# Editing an antibody Fv against an archaeal thioredoxin-like protein

The starting design was an antibody Fv, a paired heavy and light variable domain, with no reliably predicted way of sitting on its target, a thioredoxin-like fold domain-containing protein from Archaea. All structures and binding effects here are a prediction model's plausible estimates, and none was measured.

Target sequence: MKIKVIGSGCPTCTKLHQWVVKLKEEGKINADVEYSKDINELIELGVMGSPALVIDGKVANVGMPENEEKLLNIIKKSSK

Starting Fv: VH: QVQLVQSGAEVKKPGSSVKVSCKASGGTFDSRVLSWVRQAPGQGLEWMGGILLDPGLANYAQKFQGRVTITADESSAYMELSSLRSEDTAVYYCATRTADPKRVGLAYWGQGTLVTVSS VL: DIQMTQSPSTLSASVGDRVTITCRASQNIRDYLAWYQQKPGKAPNLLIYKASNLHTGVPSRFSGSGSGTEFTLTISSLQPDDLATYYCQQLGSPYTFGQGTKVEVK

The predicted pose of the binder on its target:
């Protein structure tokens, strides 16, 4: 499973990335995690907001999830 | 070759709402992005908003925020505009990108739906 | 929102003329710009995506150039089929169109 966080580098975008890394470090998810500041990727995906959570090439969420539990649920729903 | 087929022309009274539908002729949309664009008589194109079809996330131009709702199901997309005024008289188009995400731009357009708002 | 300004608003040209239409963005949009052609009573047709890439089936007499804030659509030799209104569109956030350029026969 490949997880990419796409954002501008703003505090919210950085925080989402940190939450994903934390979930991986806690062993709750098994994924390769990448952070990208390349907004070309957002435009090509058709996303009109940030941060974007992309799992295996598909947009799973846009914006900041309410909490880490909600983020984990989003990731688990997107896993194969 | 994708063809987009829209619902028929409508005549509406001021203060009412209109809902325009858009369907891919093959039954499903190939693109991940669908936009709604309108054109008043003798005027230019105006982007109203769009939807990322999976996961169904809509985005709106600020001018229409609060009056427009864009939704989709498996085979169709919808645009609903509320609190209609005479200046909302226009042709309303749906449009999509190609399936190639690198080819940004609205390659496929519906035939347009004329909405006339008159007292 | 990013504002797009086209010039000229109306252009009179003869068949065979070189036609140039410009589009200016209120802020840097890199190459996230598309060009469309619209004939009366018809939906727009995509001509150019990402500033300079020809859409499938578009004649090679059409070309696009520019980046940042200034963009140009060129028709190297105007044909009767090219008499239409042309629009630019920025694809940054959110999408906006230029006001259009109508190309007429002189």
């Amino acid at each position: 499973m490949k997880i990419k966080v796409i954002g501008s580098g703003c505090p919210t975008c950085t925080k989402l990335h940190q939450w994903v890394v934390k979930l991986k470090e806690e062993g709750k998810i098994n994924a390769d995690v990448e952070y990208s500041k390349d907004i070309n990727e957002l435009i090509e995906l058709g996303v009109m907001g940030s941060p974007a959570l992309v799992i295996d090439g598909k947009v799973a969420n846009v914006g900041m999830p309410e909490n880490e539990e909600k983020l984990l649920n989003i990731i688990k729903k997107s896993s194969k | 070759q994708v063809q987009l087929v829209q619902s028929g022309a409508e005549v509406k009274k001021p203060g009412s709402s209109v809902k325009v539908s858009c369907k891919a002729s093959g039954g499903t949309f190939d693109s991940r992005v669908l936009s709604w664009v309108r054109q008043a008589p003798g005027q230019g194109l105006e982007w109203m908003g769009g939807i990322l079809l999976d996961p169904g996330l809509a985005n709106y131009a600020q001018k229409f925020q609060g009056r427009v709702t864009i939704t989709a199901d498996e085979s169709s997309a919808y645009m609903e505009l509320s609190s209609l005024r005479s200046e909302d008289t226009a042709v309303y188009y749906c449009a999509t990108r190609t399936a190639d995400p690198k080819r940004v731009g609205l390659a496929y357009w519906g035939q347009g739906t004329l909405v006339t708002v008159s007292s | 929102d990013i504002q797009m300004t086209q010039s000229p608003s109306t252009l009179s040209a003869s068949v065979g003329d070189r036609v140039t239409i410009t589009c200016r963005a209120s802020q840097n949009i890199r190459d996230y710009l598309a060009w469309y052609q619209q004939k009366p009573g018809k939906a727009p047709n995509l001509l150019i995506y990402k500033a300079s890439n020809l859409h499938t089936g578009v004649p090679s007499r059409f070309s696009g150039s520019g980046s940042g804030t200034e963009f140009t659509l060129t028709i190297s030799s105007l044909q009767p089929d090219d008499l239409a209104t042309y629009y630019c569109q920025q694809l940054g956030s959110p999408y906006t169109f230029g006001q259009g350029t109508k190309v007429e026969v002189k």

Each mutant was made from, and compared with, the best design up to that point, called the parent. Antibody residues are labelled heavy or light and numbered sequentially along each chain.

## Heavy N59D

Heavy N59D, in CDR-H2, left computed binding about level. Aspartate keeps roughly the shape of asparagine while adding a negative charge, but neither version docked convincingly, so the charge had no identifiable partner. The starting design remained the parent.

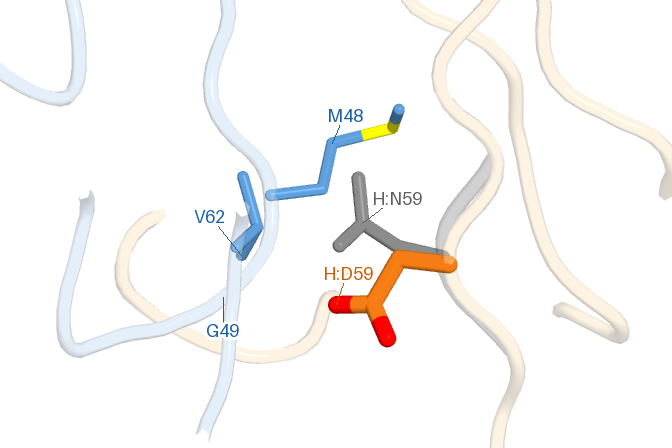
Heavy N59D near target M48, G49 and V62, with the old binder laid onto the new pose (old side chain gray, new one orange, target residues blue). Here and below, any dashes link polar atoms that lie close in one sampled model; the text counts only contacts that most of the models share.

## Light Y95R

The CDR-L3 edit light Y95R was predicted to be tolerated, with no real gain. Trading an aromatic ring for a long, positively charged side chain left the placement of the Fv just as uncertain, and the tyrosine stayed.

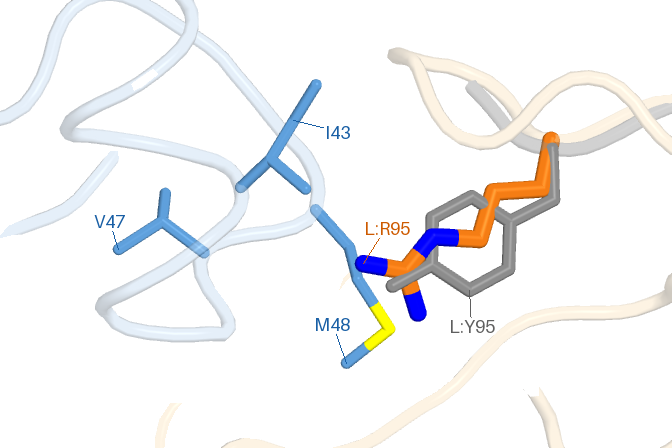
Light Y95R with target I43, V47 and M48, the old binder laid onto the new pose.

## Heavy L52H

With heavy L52H in CDR-H2, the modelled interaction hardly changed in strength. The parent had no dependable contacts to compare, whereas the histidine hydrogen-bonded to the backbone of target L45 and rested against target V59. Its ring can serve both purposes, yet these contacts brought no overall advantage, and the edit was not kept.

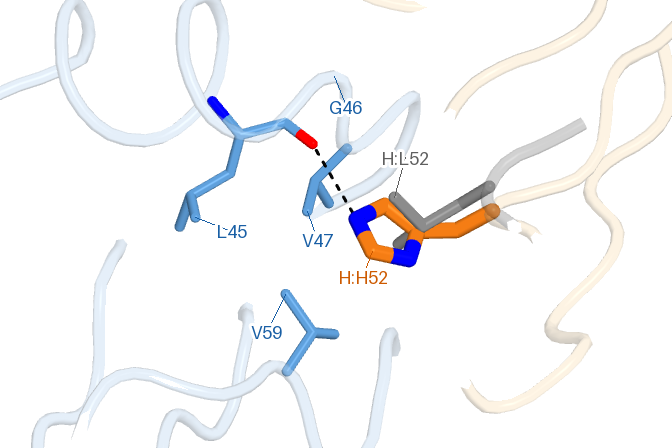
Heavy L52H beside target L45, G46, V47 and V59.

## Heavy R97L

The predicted effect of heavy R97L, in CDR-H3, was neutral. Leucine removed a charge and the side chain's hydrogen-bond donors, but with no settled pose before or after, this said little about what arginine might do in a docked complex. The parent was unchanged.

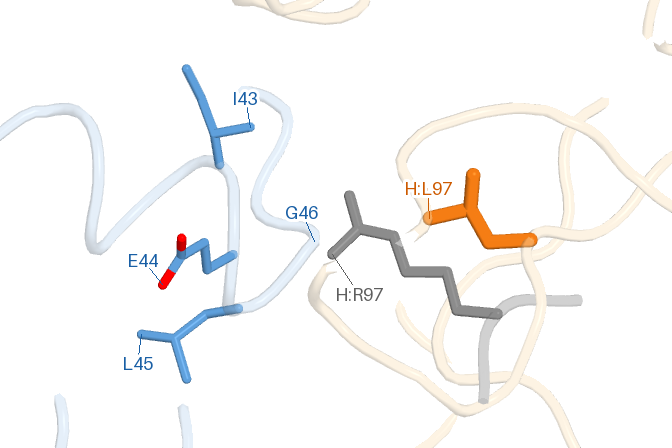
Heavy R97L with target I43, E44, L45 and G46.

## Light L91W

Computed binding stayed about the same with light L91W. Tryptophan offered much more nonpolar surface in CDR-L3, but the mutant still had no well-defined position on the target and was set aside.

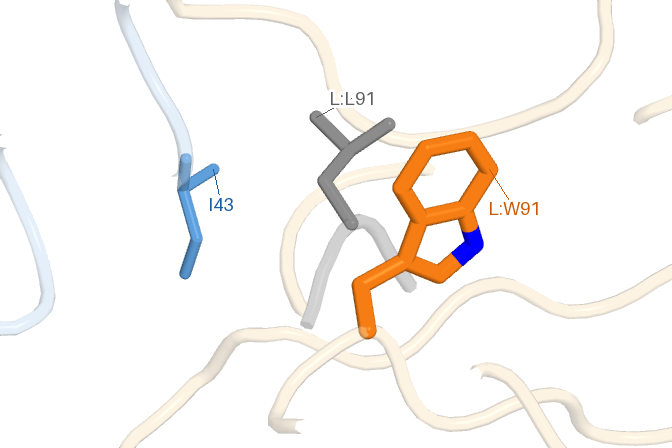
Light L91W next to target I43.

## Heavy L52W

Heavy L52W was expected to be a weaker binder than the parent and was dropped. Since histidine had been tolerated here, the larger indole may have been too bulky. That is only a guess, as neither parent nor mutant gave trustworthy contacts.

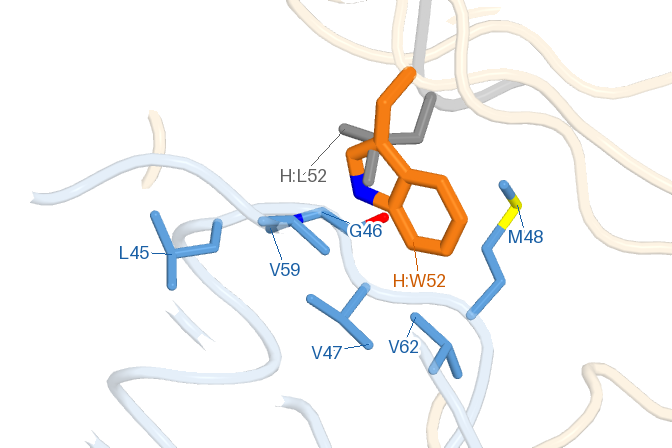
Heavy L52W with target L45, G46, V47, M48, V59 and V62.

## Heavy R32Y

In CDR-H1, heavy R32Y made no appreciable difference to predicted binding. The docking remained unresolved with either the charged or the aromatic side chain, so the starting design continued as the parent.

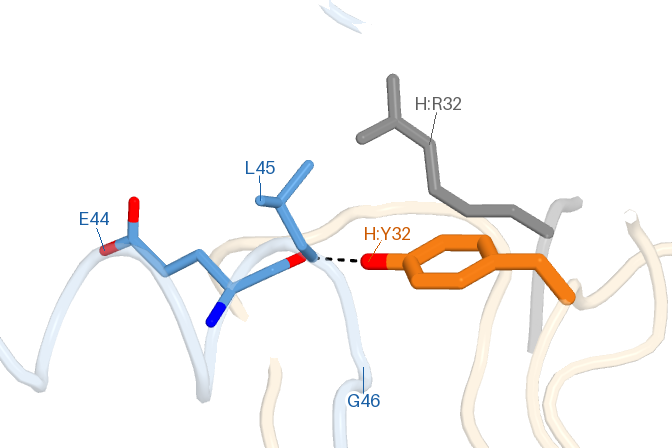
Heavy R32Y near target E44, L45 and G46.

## Light P94L

Light P94L made the modelled interaction far stronger. The Fv now had a credible pose, with the new CDR-L3 leucine lying against target M48, an exposed-looking loop methionine whose nonpolar side chain suits such a partner. Removing proline also frees a backbone NH and relaxes the loop's geometry, so the benefit may have come from the main chain as well. This mutant became the parent.

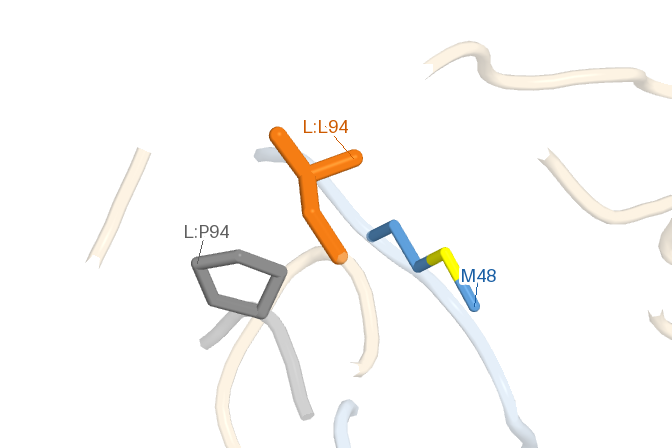
Light P94L beside target M48.

## Heavy R32I and heavy L52D

Computed binding went down sharply when heavy R32I was combined with heavy L52D. In the parent, heavy R32 had only grazed target L45, while heavy L52 had leaned on target V59. The mutant no longer docked reliably. Putting a carboxylate against a valine is a plausible cause, because it would shed water without gaining a polar partner, but neither edit was tested alone. Both were discarded.

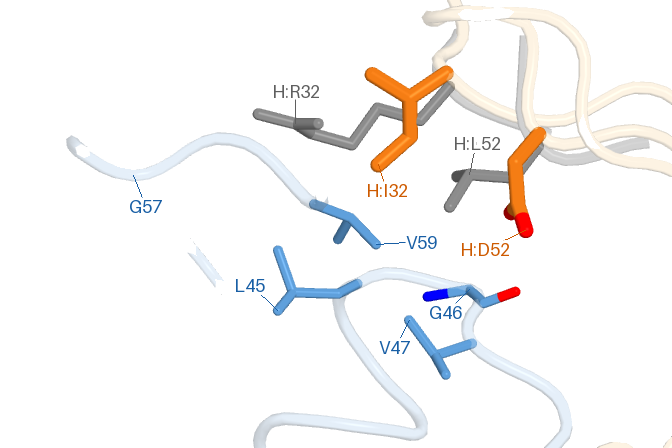
Heavy R32I and L52D laid onto the earlier design's pose, with target L45, G46, V47, G57 and V59.

## Light R30F and light Y32W

The CDR-L1 pair light R30F and light Y32W was predicted to be damaging. Light R30 had brushed target I39 and N40, and phenylalanine made closer contact with I39. Tryptophan reproduced what light Y32 had done, hydrogen-bonding to target N40 and lying against N40 and I43. These contacts do not explain the decline, and the pair was not carried forward.

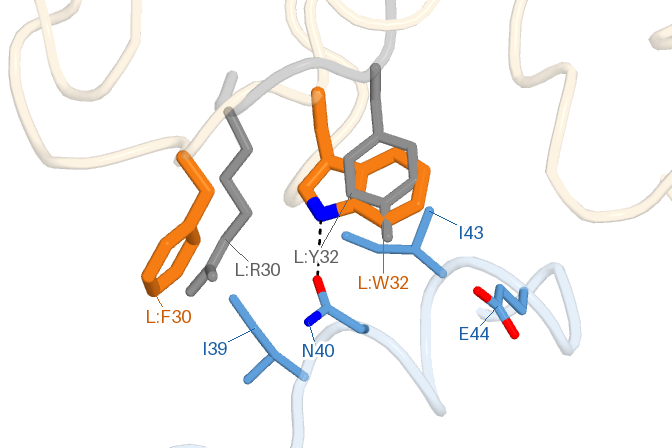
Light R30F and Y32W with target I39, N40, I43 and E44.

## Heavy R32K and heavy R97Y

Together, heavy R32K and heavy R97Y had a negative predicted effect. Heavy R97 had hydrogen-bonded to the backbone of target I43 and E44, and heavy R32 had lightly touched target L45. Neither replacement held a consistent contact. Further along CDR-H3, heavy P101 lost its packing against target E44, and heavy K102 lost its salt bridge to the same residue.

Arginine is well suited to the carbonyls exposed near the end of a helix, so losing it may have loosened the whole loop, although the lysine edit could also have contributed. The parent kept both arginines.

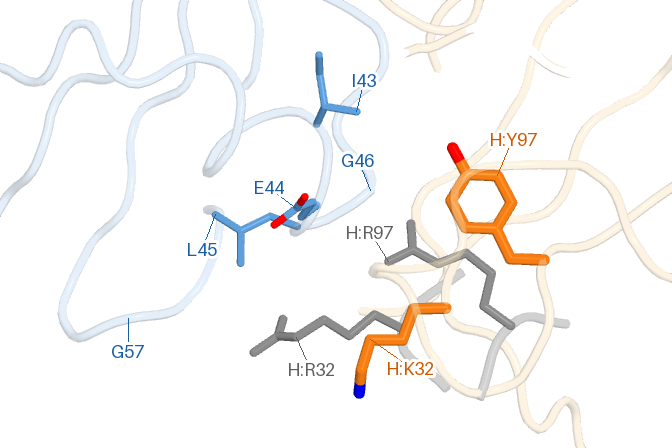
Heavy R32K and R97Y with target I43, E44, L45, G46 and G57.

## Heavy L57D

Computed binding went up with heavy L57D in CDR-H2. Leucine had touched target N61 and V62, both in a strand, whereas aspartate touched only V62. A smaller contact does not by itself explain the gain, though a short polar side chain may sit more comfortably by a strand's exposed backbone. The new parent carried light P94L and heavy L57D.

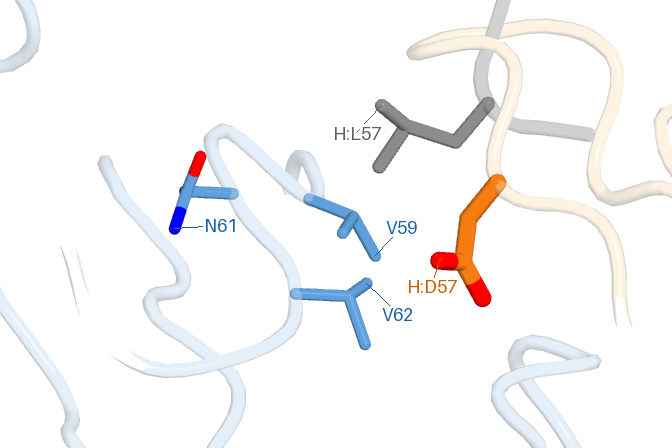
Heavy L57D beside target V59, N61 and V62.

## Heavy V33Y and heavy R97V

The mutant with heavy V33Y and heavy R97V was expected to be a much weaker binder. Heavy V33 in CDR-H1 had sat against target G46, and heavy R97 had bonded to the backbone of target I43 and E44. After the edits, no credible pose remained. Tyrosine may have crowded the close approach to the glycine, and valine cannot supply arginine's hydrogen bonds. Either could account for the result, and neither was kept.

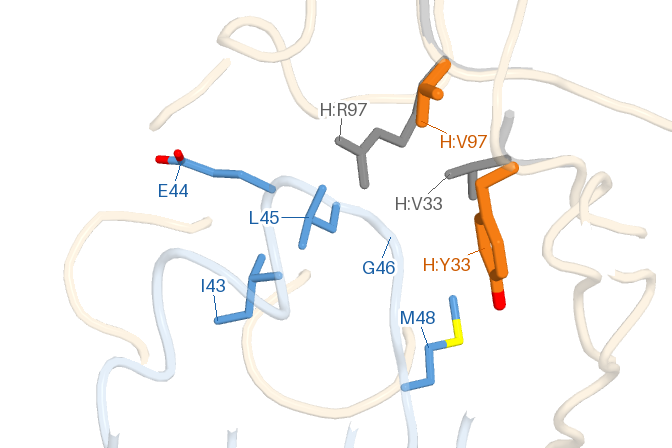
Heavy V33Y and R97V laid onto the earlier design's pose, with target I43, E44, L45, G46 and M48.

## Light G92F and light S93N

Light G92F with light S93N, both in CDR-L3, was predicted to be advantageous. Glycine had scarcely reached target I43, while phenylalanine packed against target I39, a natural nonpolar partner on the helix. Serine had held no lasting contact, and asparagine just skimmed target M48, G49 and S50.

The rest of the interface shifted too. Heavy V33 gained contact with target M48, heavy L52 with target G46, and heavy D57 formed a hydrogen bond to the backbone of target V62. Meanwhile, heavy R97 lost its bond to the target E44 backbone, and light L94 stopped packing against M48. The gain may reflect this broader reseating and cannot be assigned to one edit. Both went into the parent.

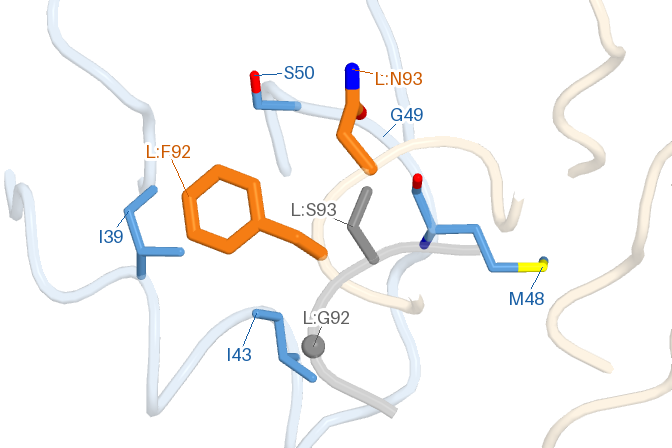
Light G92F and S93N with target I39, I43, M48, G49 and S50.

## Light L94P

The modelled interaction got much weaker with light L94P, which restored the original residue. In this parent, light L94 had made a backbone-to-backbone hydrogen bond with target M48, and proline kept no stable contact. Heavy P55 also came away from target A60, while heavy D57 and heavy N59 lost their bonds to the backbone of target V62 and G49, respectively. Heavy R97 regained its bond to the target E44 backbone.

Proline has no amide hydrogen to donate and restricts the chain's shape, which could explain why it fared poorly against leucine in both backgrounds. The leucine was retained.

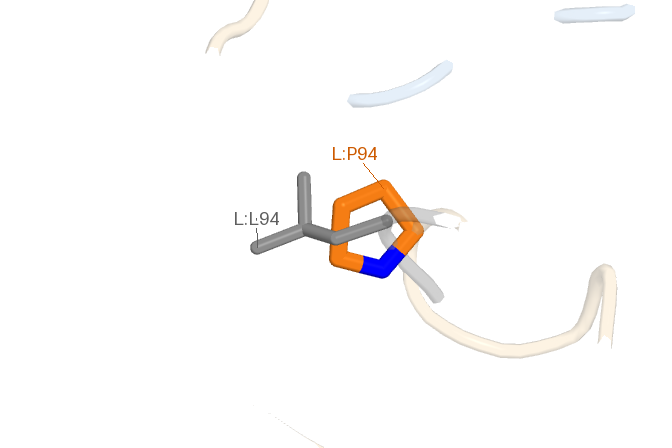
Light L94P, with the old binder laid onto the new pose and no target residue close enough to be drawn.

## Light F92Q

Light F92Q was predicted to be tolerated, leaving binding about where it was. Phenylalanine had packed against target I39, and glutamine reached both I39 and I43, presumably using the nonpolar part of its side chain. Light R30 exchanged its hydrogen bond to target N40 for packing against I39. An aromatic ring therefore seemed unnecessary here, but with no gain the parent kept phenylalanine.

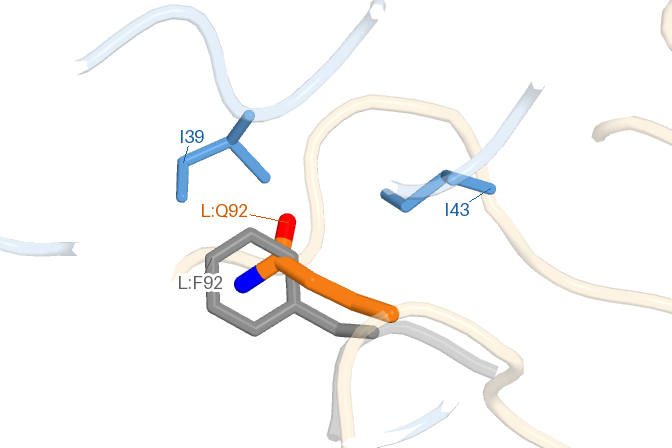
Light F92Q beside target I39 and I43.

## The final design

The best design carried heavy L57D and light G92F, S93N and P94L. It was expected to be a far stronger binder than the starting Fv, although confidence in its modelled interface was only moderate.

Final Fv: VH: QVQLVQSGAEVKKPGSSVKVSCKASGGTFDSRVLSWVRQAPGQGLEWMGGILLDPGDANYAQKFQGRVTITADESSAYMELSSLRSEDTAVYYCATRTADPKRVGLAYWGQGTLVTVSS VL: DIQMTQSPSTLSASVGDRVTITCRASQNIRDYLAWYQQKPGKAPNLLIYKASNLHTGVPSRFSGSGSGTEFTLTISSLQPDDLATYYCQQLFNLYTFGQGTKVEVK

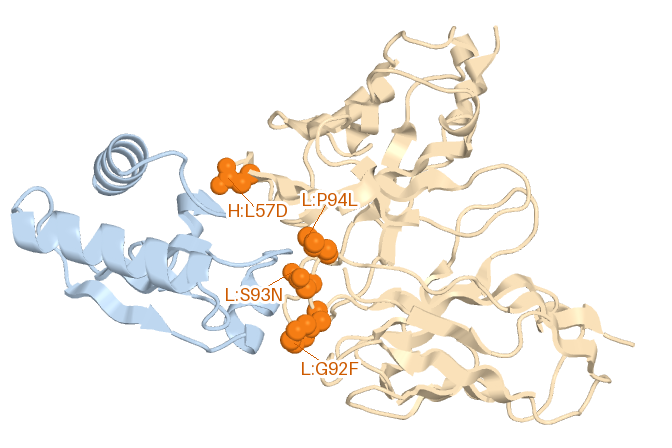
The final complex, with the target pale blue, the binder pale orange and the side chains that differ from the start as orange spheres.

## What this target wants from a binder

The predictions centered on the target loop around M48. They favored a residue at light 94 able to hydrogen-bond through its backbone, with leucine the only alternative to proline tested. Heavy V33, framework heavy W47, heavy N59 and light Y95 surrounded the methionine, and heavy N59 also bonded to the target G49 backbone.

On the target helix, the modelled interface paired packing with polar contacts. Phenylalanine or glutamine at light 92 covered target I39, light Y32 and heavy V104 covered I43, and light R30 and Y32 hydrogen-bonded to N40. Heavy R97 and R32 donated to the backbone of target I43 and L45, respectively, while heavy P101 and positively charged K102 engaged E44.

Along the target strand, the predictions favored aspartate over leucine at heavy 57, where it ended up bonded to the V62 backbone. Heavy D54 formed a salt bridge with target K58, and heavy L52 and P55 gave V59 nonpolar partners.

The clearest thing the predictions disfavored was proline at light 94. They also argued against tryptophan at heavy 52, though only in an undocked background. The remaining cautions came from paired edits: heavy L52D with R32I, replacing heavy R97 alongside R32K or V33Y, and installing phenylalanine and tryptophan together at light 30 and 32.